# Mutating a nanobody against a Saccharopolyspora carrier domain

The target is a carrier domain-containing protein from Saccharopolyspora.

Target sequence, possibly one domain of the full protein: MTEDLESVLLALWRETLSHDDLDADSNFFVHGGHSLLGLVMLERVQELTGADLPLADLFECPTPARLGERVRAATADDPAPAPDSPC

Starting nanobody, numbered sequentially along the chain: QVQLVESGGGLVQAGASLRLSCAASGSIRYFKIYTMGWYRQAPGKQRELVAAIRSRDGSTNYADSVKGRFTISRDRAKNMVYLQMNSLKPEDTAVYYCNFSISTPSVSFESWGQGTQVTVSS

Predicted structure:
Amino acid sequence: MTEDLESVLLALWRETLSHDDLDADSNFFVHGGHSLLGLVMLERVQELTGADLPLADLFECPTPARLGERVRAATADDPAPAPDSPC
Amino acid sequence: QVQLVESGGGLVQAGASLRLSCAASGSIRYFKIYTMGWYRQAPGKQRELVAAIRSRDGSTNYADSVKGRFTISRDRAKNMVYLQMNSLKPEDTAVYYCNFSISTPSVSFESWGQGTQVTVSS
């Protein structure tokens, strides 16, 4: 996964959670996230990338780095099935 | 990273034309909504927007000083953006930079090319 996608997702984490002190491994739900905020953030992800990720993906992959792997898989030019392992 | 490589600059006489190219590669493949464009900076002046094109619908925006003379266009398959500069004037002399940006209320991210010199002699 490239740093650009991870950086964009981290910016969305920081904006959605009103936290500046986060990194690519910060768990959305540990840092104040909940389902409503998660849905808002995932809508922004879909708008920016085209990846239409359900809320379940955020529960399974609750960090910028891990969710980025799902976004990359969903937007590949030759899309493969989701990885066998979660996140 | 989104990597941007400009080409097509040079020295020309007033009234001539040039076509600048910008090749984008890398992380651009992950993004659906973004803006690409051209900025320029003359010595001792601030960098200014010249032209921009939005990925979503191909809509364009131009600085007043270049309207009618410059045209921005794209080749989506090749991730290329072009600036056709006609009727060049000495005041168009500047370093021209390609820009990639994502700017929403929640996100601000930019990448810049290294620039290509355009010099227009009278």
């Amino acid at each position: 996964m490239t740093e650009d996608l991870e950086s964009v997702l981290l910016a969305l984490w920081r904006e959605t959670l009103s936290h500046d002190d986060l990194d690519a491994d910060s768990n959305f739900f540990v840092h104040g996230g909940h389902s409503l905020l998660g849905l808002v953030m995932l809508e922004r992800v879909q708008e920016l990338t085209g990846a239409d990720l359900p809320l379940a993906d955020l529960f399974e992959c609750p960090t910028p780095a891990r969710l980025g792997e799902r976004v990359r898989a969903a937007t590949a030019d030759d899309p493969a099935p989701a990885p066998d392992s979660p996140c | 990273q989104v990597q941007l490589v400009e080409s097509g600059g040079g020295l020309v006489q007033a009234g001539a034309s040039l076509r600048l190219s910008c090749a984008a590669s890398g992380s651009i493949r992950y993004f659906k909504i973004y803006t690409m464009g051209w900025y320029r900076q003359a010595p001792g002046k601030q960098r200014e927007l010249v032209a921009a094109i939005r990925s979503r619908d191909g809509s364009t925006n131009y600085a007043d000083s270049v309207k009618g003379r410059f045209t921005i266009s794209r080749d989506r398959a090749k991730n290329m953006v072009y600036l056709q500069m006609n009727s060049l004037k000495p005041e168009d002399t500047a370093v021209y930079y390609c820009n990639f940006s994502i700017s929403t209320p929640s996100v601000s991210f930019e990448s810049w090319g290294q620039g290509t010199q355009v010099t227009v002699s009278s």

All structures and binding effects here are computed predictions, and none comes from a measurement.

## 1. I102T

I102T is likely detrimental to binding relative to the parent, meaning the best design so far, which here is the starting nanobody. I102 sits in the binder's CDR3 and only grazes target L48. With threonine there, the complex cannot be modelled with confidence, so there are no new contacts to compare. Such a light contact hardly explains the loss, though the larger, greasier isoleucine may help support the loop. The mutation is dropped.

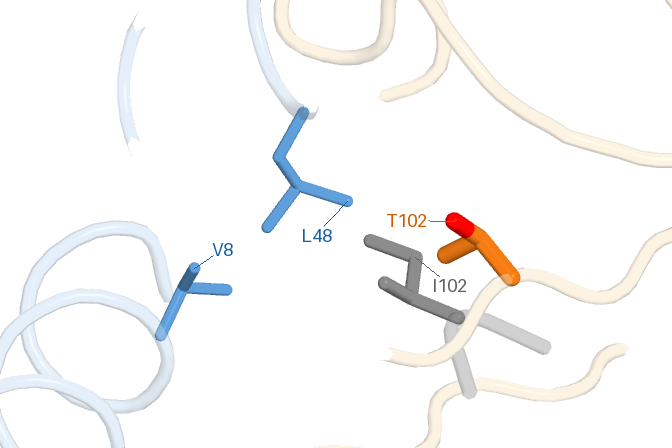
Close-up of I102T near target V8 and L48, with the old side chain in gray, the new one in orange and target residues in blue. Only one of the repeated predictions is pictured each time, with dashes for its possible hydrogen bonds; the description keeps to bonds found in a majority of the models.

## 2. F31Q

With F31Q, the binder is predicted to bind the target less readily. F31, in CDR1, lays its ring against target D4, L5 and V8, a largely hydrophobic stretch of helix. The glutamine variant yields no reliable binding geometry. A flexible polar amide is probably a poor substitute on a surface where leucine and valine offer it no side-chain hydrogen bonds. F31 stays.

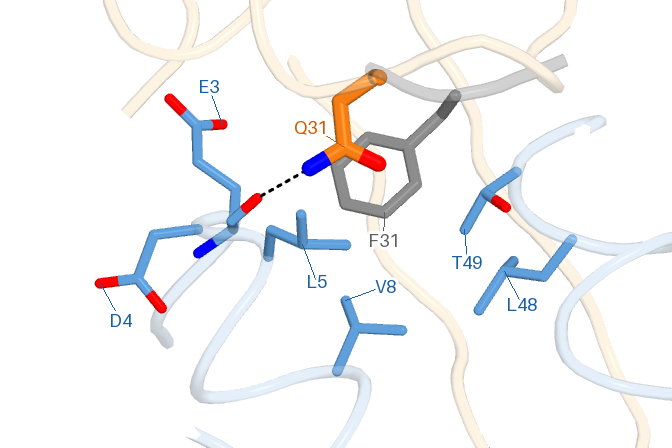
F31Q shown with target E3, D4, L5, V8, L48 and T49.

## 3. Y30F

Y30F gives about the same predicted affinity as the parent. Tyrosine at this CDR1 position rests against target L5 and R72, and phenylalanine does too. The mutation removes only the hydroxyl, which suggests that the ring does the useful work. With nothing gained, the parent keeps Y30.

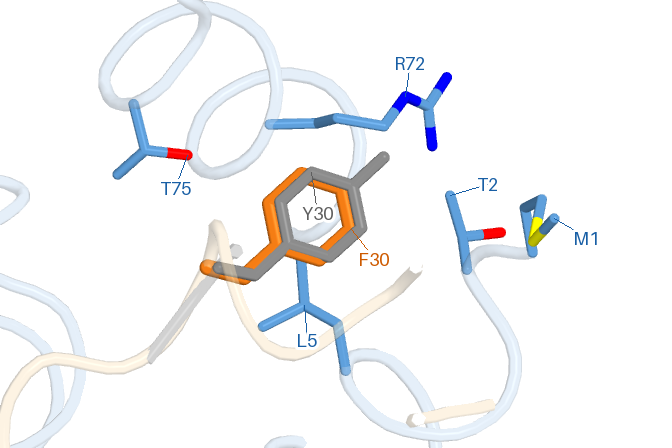
Y30F shown with target M1, T2, L5, R72 and T75.

## 4. S106G

For S106G, predicted affinity is far higher than the parent's. S106, in CDR3, lies against target E15, whereas glycine only brushes A11 and E15. Next door, the backbone of binder P105 gains a hydrogen bond to target R44.

Glycine takes up less room and allows backbone angles that other residues find costly, so it plausibly lets the loop settle where it can reach R44. Giving up a contact at the mutated position can pay off at a neighbor. This candidate becomes the parent.

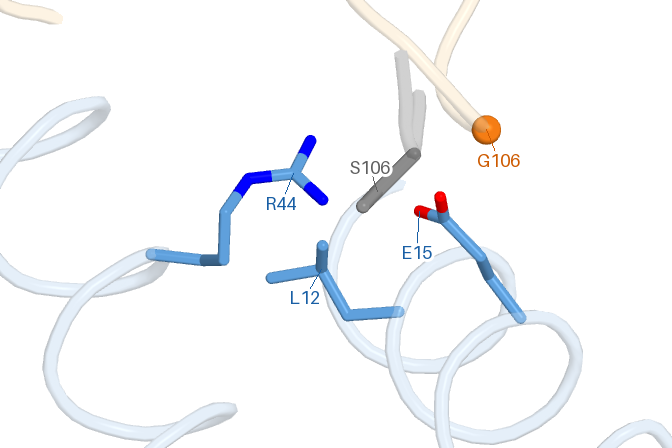
S106G shown with target L12, E15 and R44.

## 5. Y30L

Y30L is likely to weaken binding relative to the new parent. Here the CDR1 tyrosine contacts target T2, L5 and R72, while leucine keeps L5 and R72 but loses T2. Since phenylalanine is tolerated, hydrophobicity alone seems insufficient. A broad, flat ring probably covers this surface better than a shorter, branched side chain. Y30 is retained.

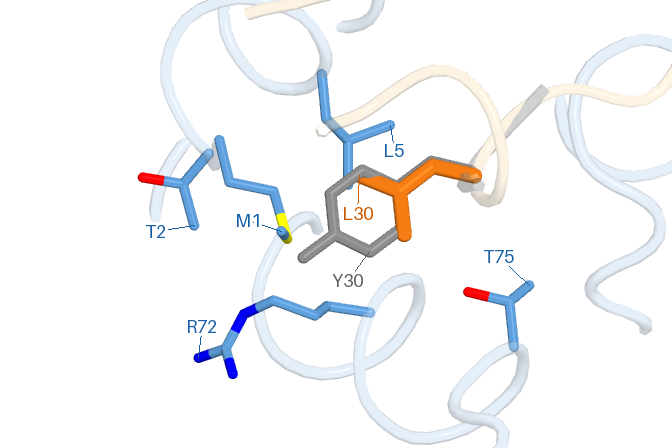
Y30L shown with target M1, T2, L5, R72 and T75.

## 6. I33L

With I33L, the binder is expected to bind more readily. In the parent, this CDR1 isoleucine makes only marginal contact with target E47 and L48. Leucine sits against L48 and forms a backbone-to-backbone hydrogen bond with it, a bond that the starting nanobody has but the S106G parent lacks.

The two side chains are isomers, but isoleucine branches at the beta carbon, right beside the backbone. Moving the branch outward may let the two main chains approach more easily. I33L is carried forward alongside S106G.

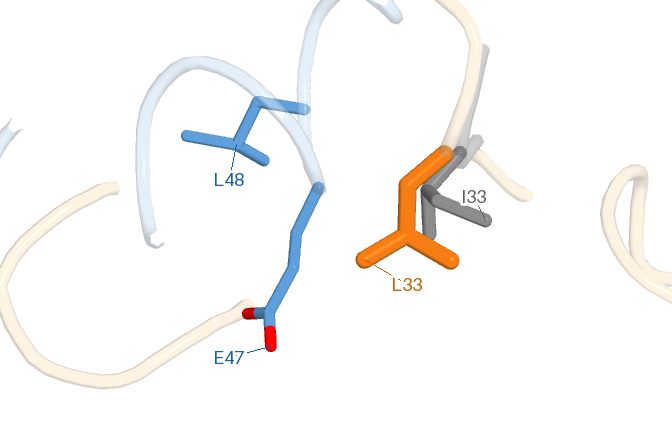
I33L shown with target E47 and L48.

## 7. P105S

P105S brings a predicted loss of affinity. The CDR3 proline hydrogen-bonds to target R44 through its backbone. Serine keeps that bond and adds one to target E15, so the contacts do not explain the result. An extra hydrogen bond on paper need not be a net gain, since its partners must give up bonds to water. The parent keeps P105.

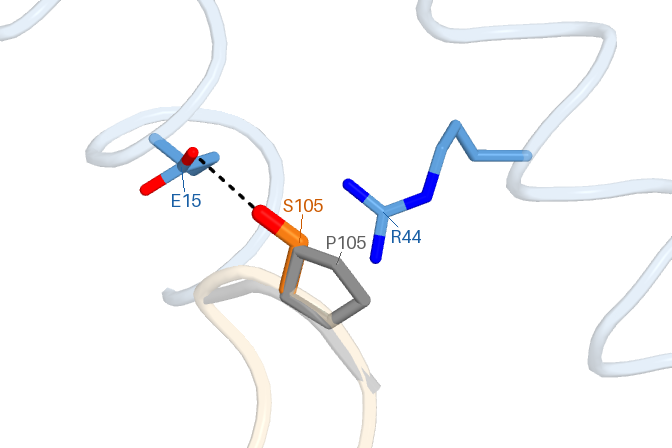
P105S shown with target E15 and R44.

## 8. S27V

For S27V, modelled affinity is far lower than the parent's. S27, in CDR1, contacts target M1 and D4 and hydrogen-bonds to D4. Valine still touches D4 but loses both the hydrogen bond and M1. Binder F31 also gives up its contact with target D4 and picks up T49.

Valine has no hydroxyl to offer an aspartate, and its extra bulk may disturb how the rest of CDR1 sits. The mutation is discarded.

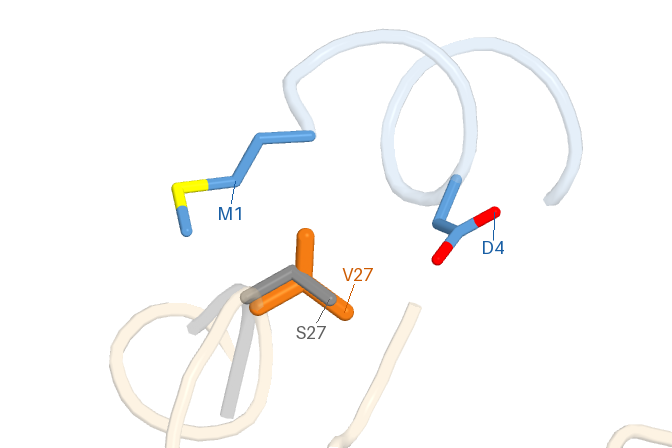
S27V shown with target M1 and D4.

## 9. S27N

S27N is likely unfavorable for binding compared with the parent. Asparagine can donate hydrogen bonds, yet in this model it only skims target D4, without serine's bond to that residue or its contact with target M1. Being polar appears not to be enough, and the larger amide may fit poorly where a small hydroxyl sits well. S27 stays.

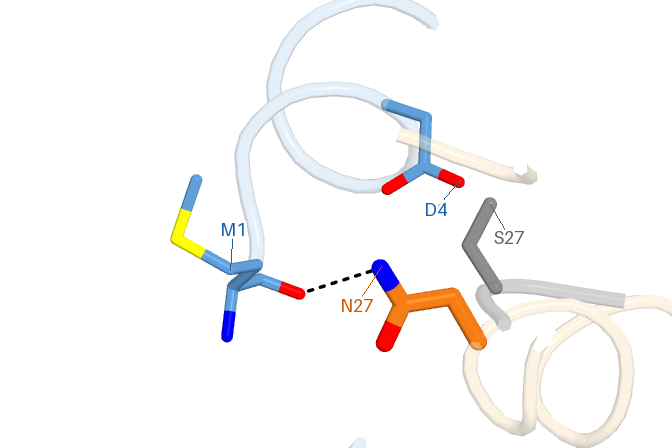
S27N shown with target M1 and D4.

## 10. R29V

With R29V, the binder is predicted to engage the target less readily. R29, in CDR1, lies against target M1, while valine makes only glancing contact with M1 and T75. The short, branched side chain may lack the reach needed here. It also removes a positive charge facing an acidic target, although no salt bridge is modelled for R29. The parent is unchanged.

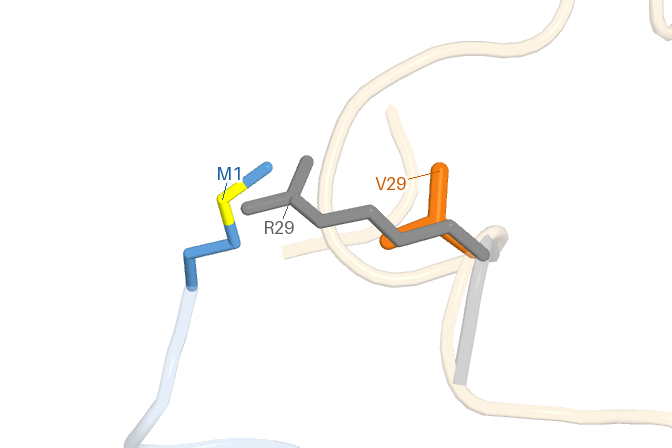
R29V shown with target M1.

## 11. F31I

F31I produces a large predicted loss of affinity. The binder's phenylalanine is well seated against target D4, L5 and V8. Isoleucine loses D4 and makes only faint contact with target L5, V8, L48 and T49. It is hydrophobic, but it seems unable to reproduce the ring's fit. Together with F31Q, this suggests that shape matters here as well as greasiness. F31 is kept.

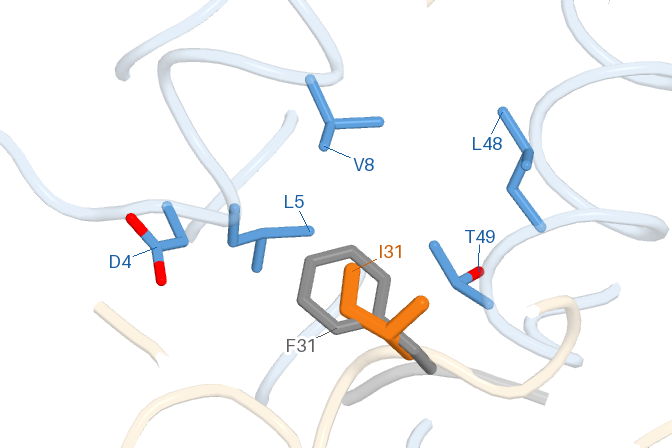
F31I shown with target D4, L5, V8, L48 and T49.

## 12. F109M

For F109M, predicted affinity is higher than the parent's. This CDR3 position sits against target D4 both before and after, so the contacts alone do not account for the gain. Binder Q1, V2, S27 and F31 also gather around D4, and a slimmer, flexible methionine may fit that crowded spot better than a rigid ring. F109M joins S106G and I33L in the parent.

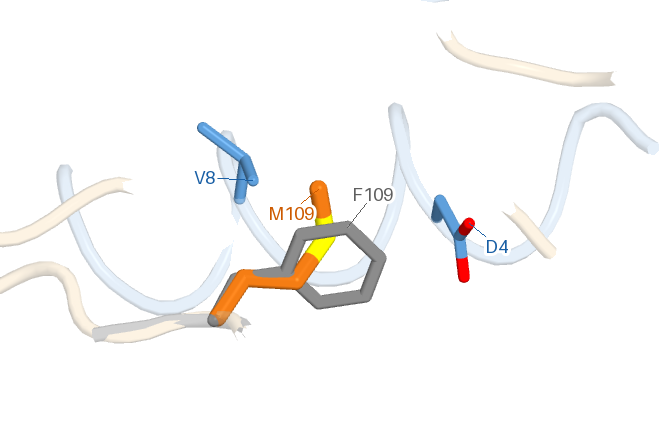
F109M shown with target D4 and V8.

## 13. L33G

L33G is likely about neutral for binding relative to the parent. Glycine gives up leucine's packing against target E47 and L48 but preserves the backbone-to-backbone hydrogen bond with L48. Elsewhere, binder V107 gains contact with target L48, and binder V2 loses its backbone hydrogen bond to target D4.

Since the whole side chain can go at little apparent cost, the backbone bond may be what matters most at this CDR1 position, with V107 perhaps making up for some lost packing. The parent keeps L33.

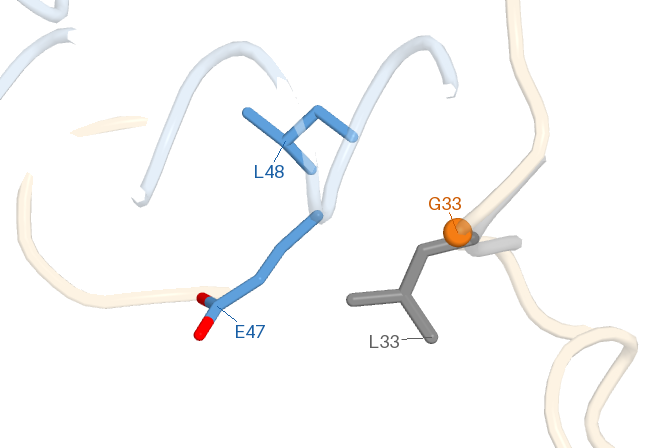
L33G shown with target E47 and L48.

## 14. L33V

With L33V, the binder is expected to bind less readily. Valine keeps only a light touch on target E47 and L48, and the backbone hydrogen bond to L48 disappears.

This resembles isoleucine in the S106G parent. Both beta-branched residues lack the bond in these comparisons, while leucine and glycine make it. Branching beside the backbone therefore looks like a better explanation than side-chain size. L33 stays.

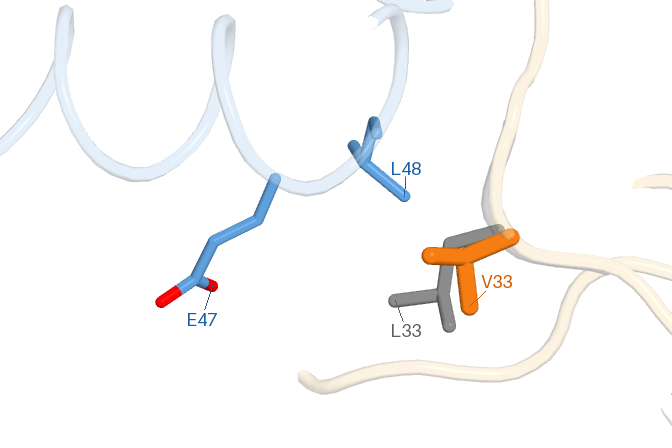
L33V shown with target E47 and L48.

## 15. R29P

R29P leads to a large predicted drop in affinity. In the current parent, R29 only just reaches target M1, yet the proline variant has no dependable modelled complex. Losing so slight a contact is unlikely to be the whole cause. Proline restricts the backbone and removes its amide hydrogen, which could distort the CDR1 stretch carrying binder Y30 and F31. The mutation is dropped.

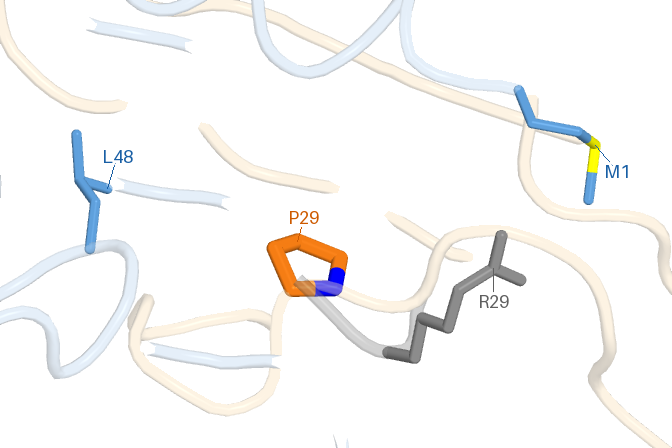
R29P laid onto the parent's pose, with target M1 and L48.

## 16. S27N

For S27N, now made in the parent carrying F109M, predicted affinity is far lower. This time asparagine both touches target D4 and hydrogen-bonds to it, just as serine does, so the contacts do not explain the loss.

Asparagine fares poorly with or without that bond, and valine fares poorly too. The reading that fits all of them is that this position has little room for anything larger than serine. S27 is retained.

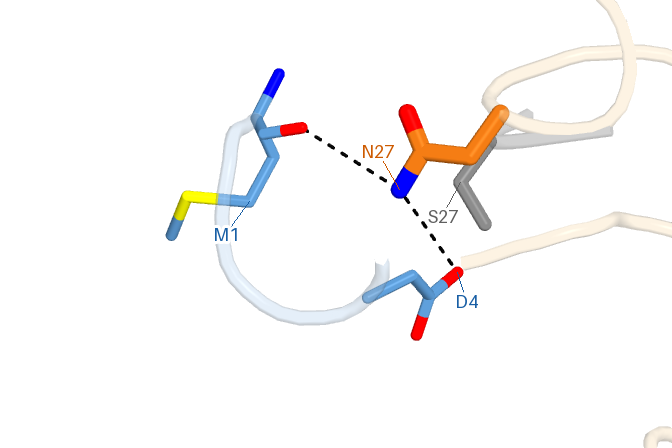
S27N in the F109M-containing parent, shown with target M1 and D4.

## 17. F31M

F31M is likely very detrimental to binding relative to the parent. Of phenylalanine's contacts with target D4, L5 and V8, methionine retains only V8. The same swap is favorable at binder position 109, but here the ring's breadth seems necessary to span the helix surface. Polar, branched and flexible hydrophobic replacements all fall short, and F31 stays.

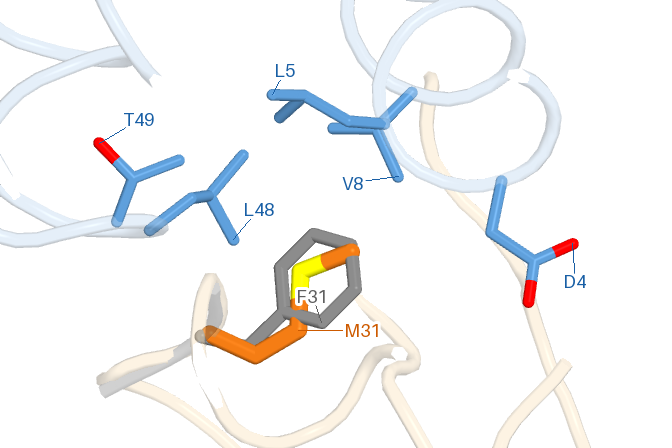
F31M shown with target D4, L5, V8, L48 and T49.

## 18. R29K

With R29K, the binder is predicted to bind about as readily as before. Lysine rests against target M1, which arginine only grazes in this parent, but the closer contact brings no clear benefit. Set beside valine and proline, this suggests that a long, flexible, positively charged residue suits the position, though length and charge are not tested separately. The parent keeps R29.

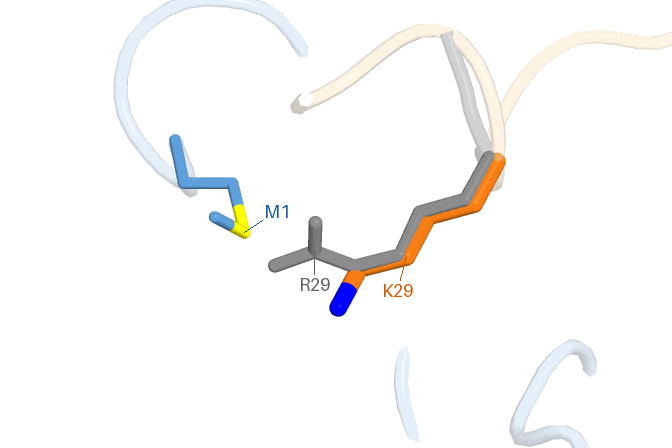
R29K shown with target M1.

## 19. P105T

P105T leaves predicted affinity roughly level with the parent's. Threonine preserves the backbone hydrogen bond to target R44 and adds packing against target E15. Proline is evidently not essential in this part of CDR3. Threonine's extra methyl group might explain why it fares better than serine, but the two are made in different parents, so that is tentative. P105 stays.

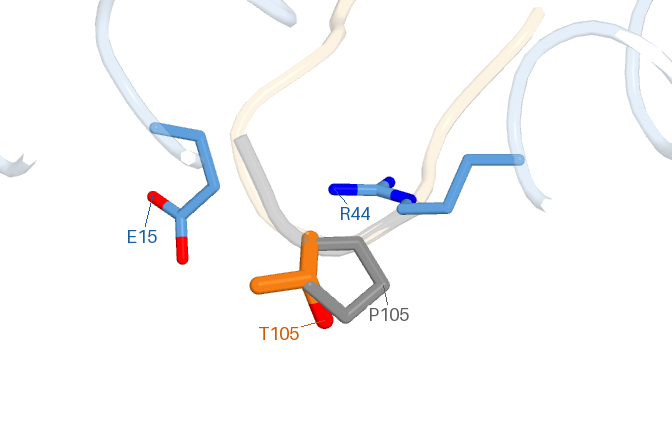
P105T shown with target E15 and R44.

## What the predictions favor for this target

The best design overall carries I33L, S106G and F109M. Its predicted binding is far better than the starting nanobody's, and its interface is modelled with confidence.

Final sequence: QVQLVESGGGLVQAGASLRLSCAASGSIRYFKLYTMGWYRQAPGKQRELVAAIRSRDGSTNYADSVKGRFTISRDRAKNMVYLQMNSLKPEDTAVYYCNFSISTPGVSMESWGQGTQVTVSS

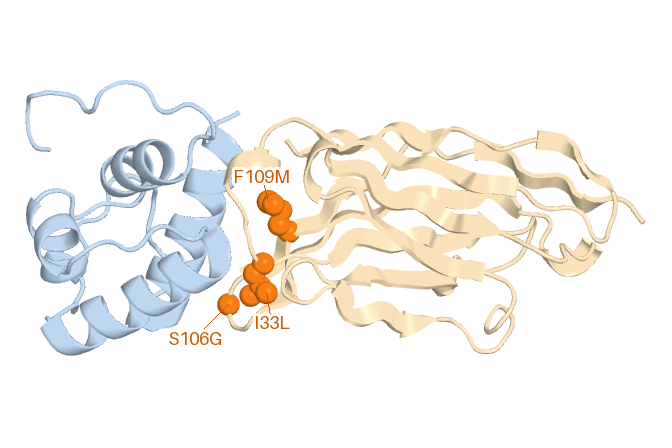
The whole final complex, with the target in pale blue, the binder in pale orange and the side chains that differ from the start as orange spheres.

Along the target helix bearing D4, L5 and V8, the predictions favor aromatic rings from CDR1. Binder F31 spans these residues and tolerates none of the replacements tried, while position 30 accepts tyrosine or phenylalanine against target L5 and R72. Target D4 takes hydrogen bonds from the backbone of binder Q1 and V2 and from a small serine at 27, and methionine is preferred to phenylalanine beside it at 109.

At target L48, the models favor backbone pairing with binder K32 and position 33, where leucine or glycine serves. In CDR3, glycine at 106 is preferred to serine, apparently because it lets the backbone of P105 reach target R44. The final model also has binder V107 against target V8 and L12, binder T104 hydrogen-bonded to target R44, and binder R56 of CDR2 in a salt bridge with target E47, although no candidate tests those binder positions.

On the binder, the predictions favor keeping isoleucine at 102, arginine or lysine at 29, and proline or threonine at 105. They argue against non-aromatic residues at 30 and 31, larger side chains at 27, valine or proline at 29, beta-branching at 33, threonine at 102 and serine at 105.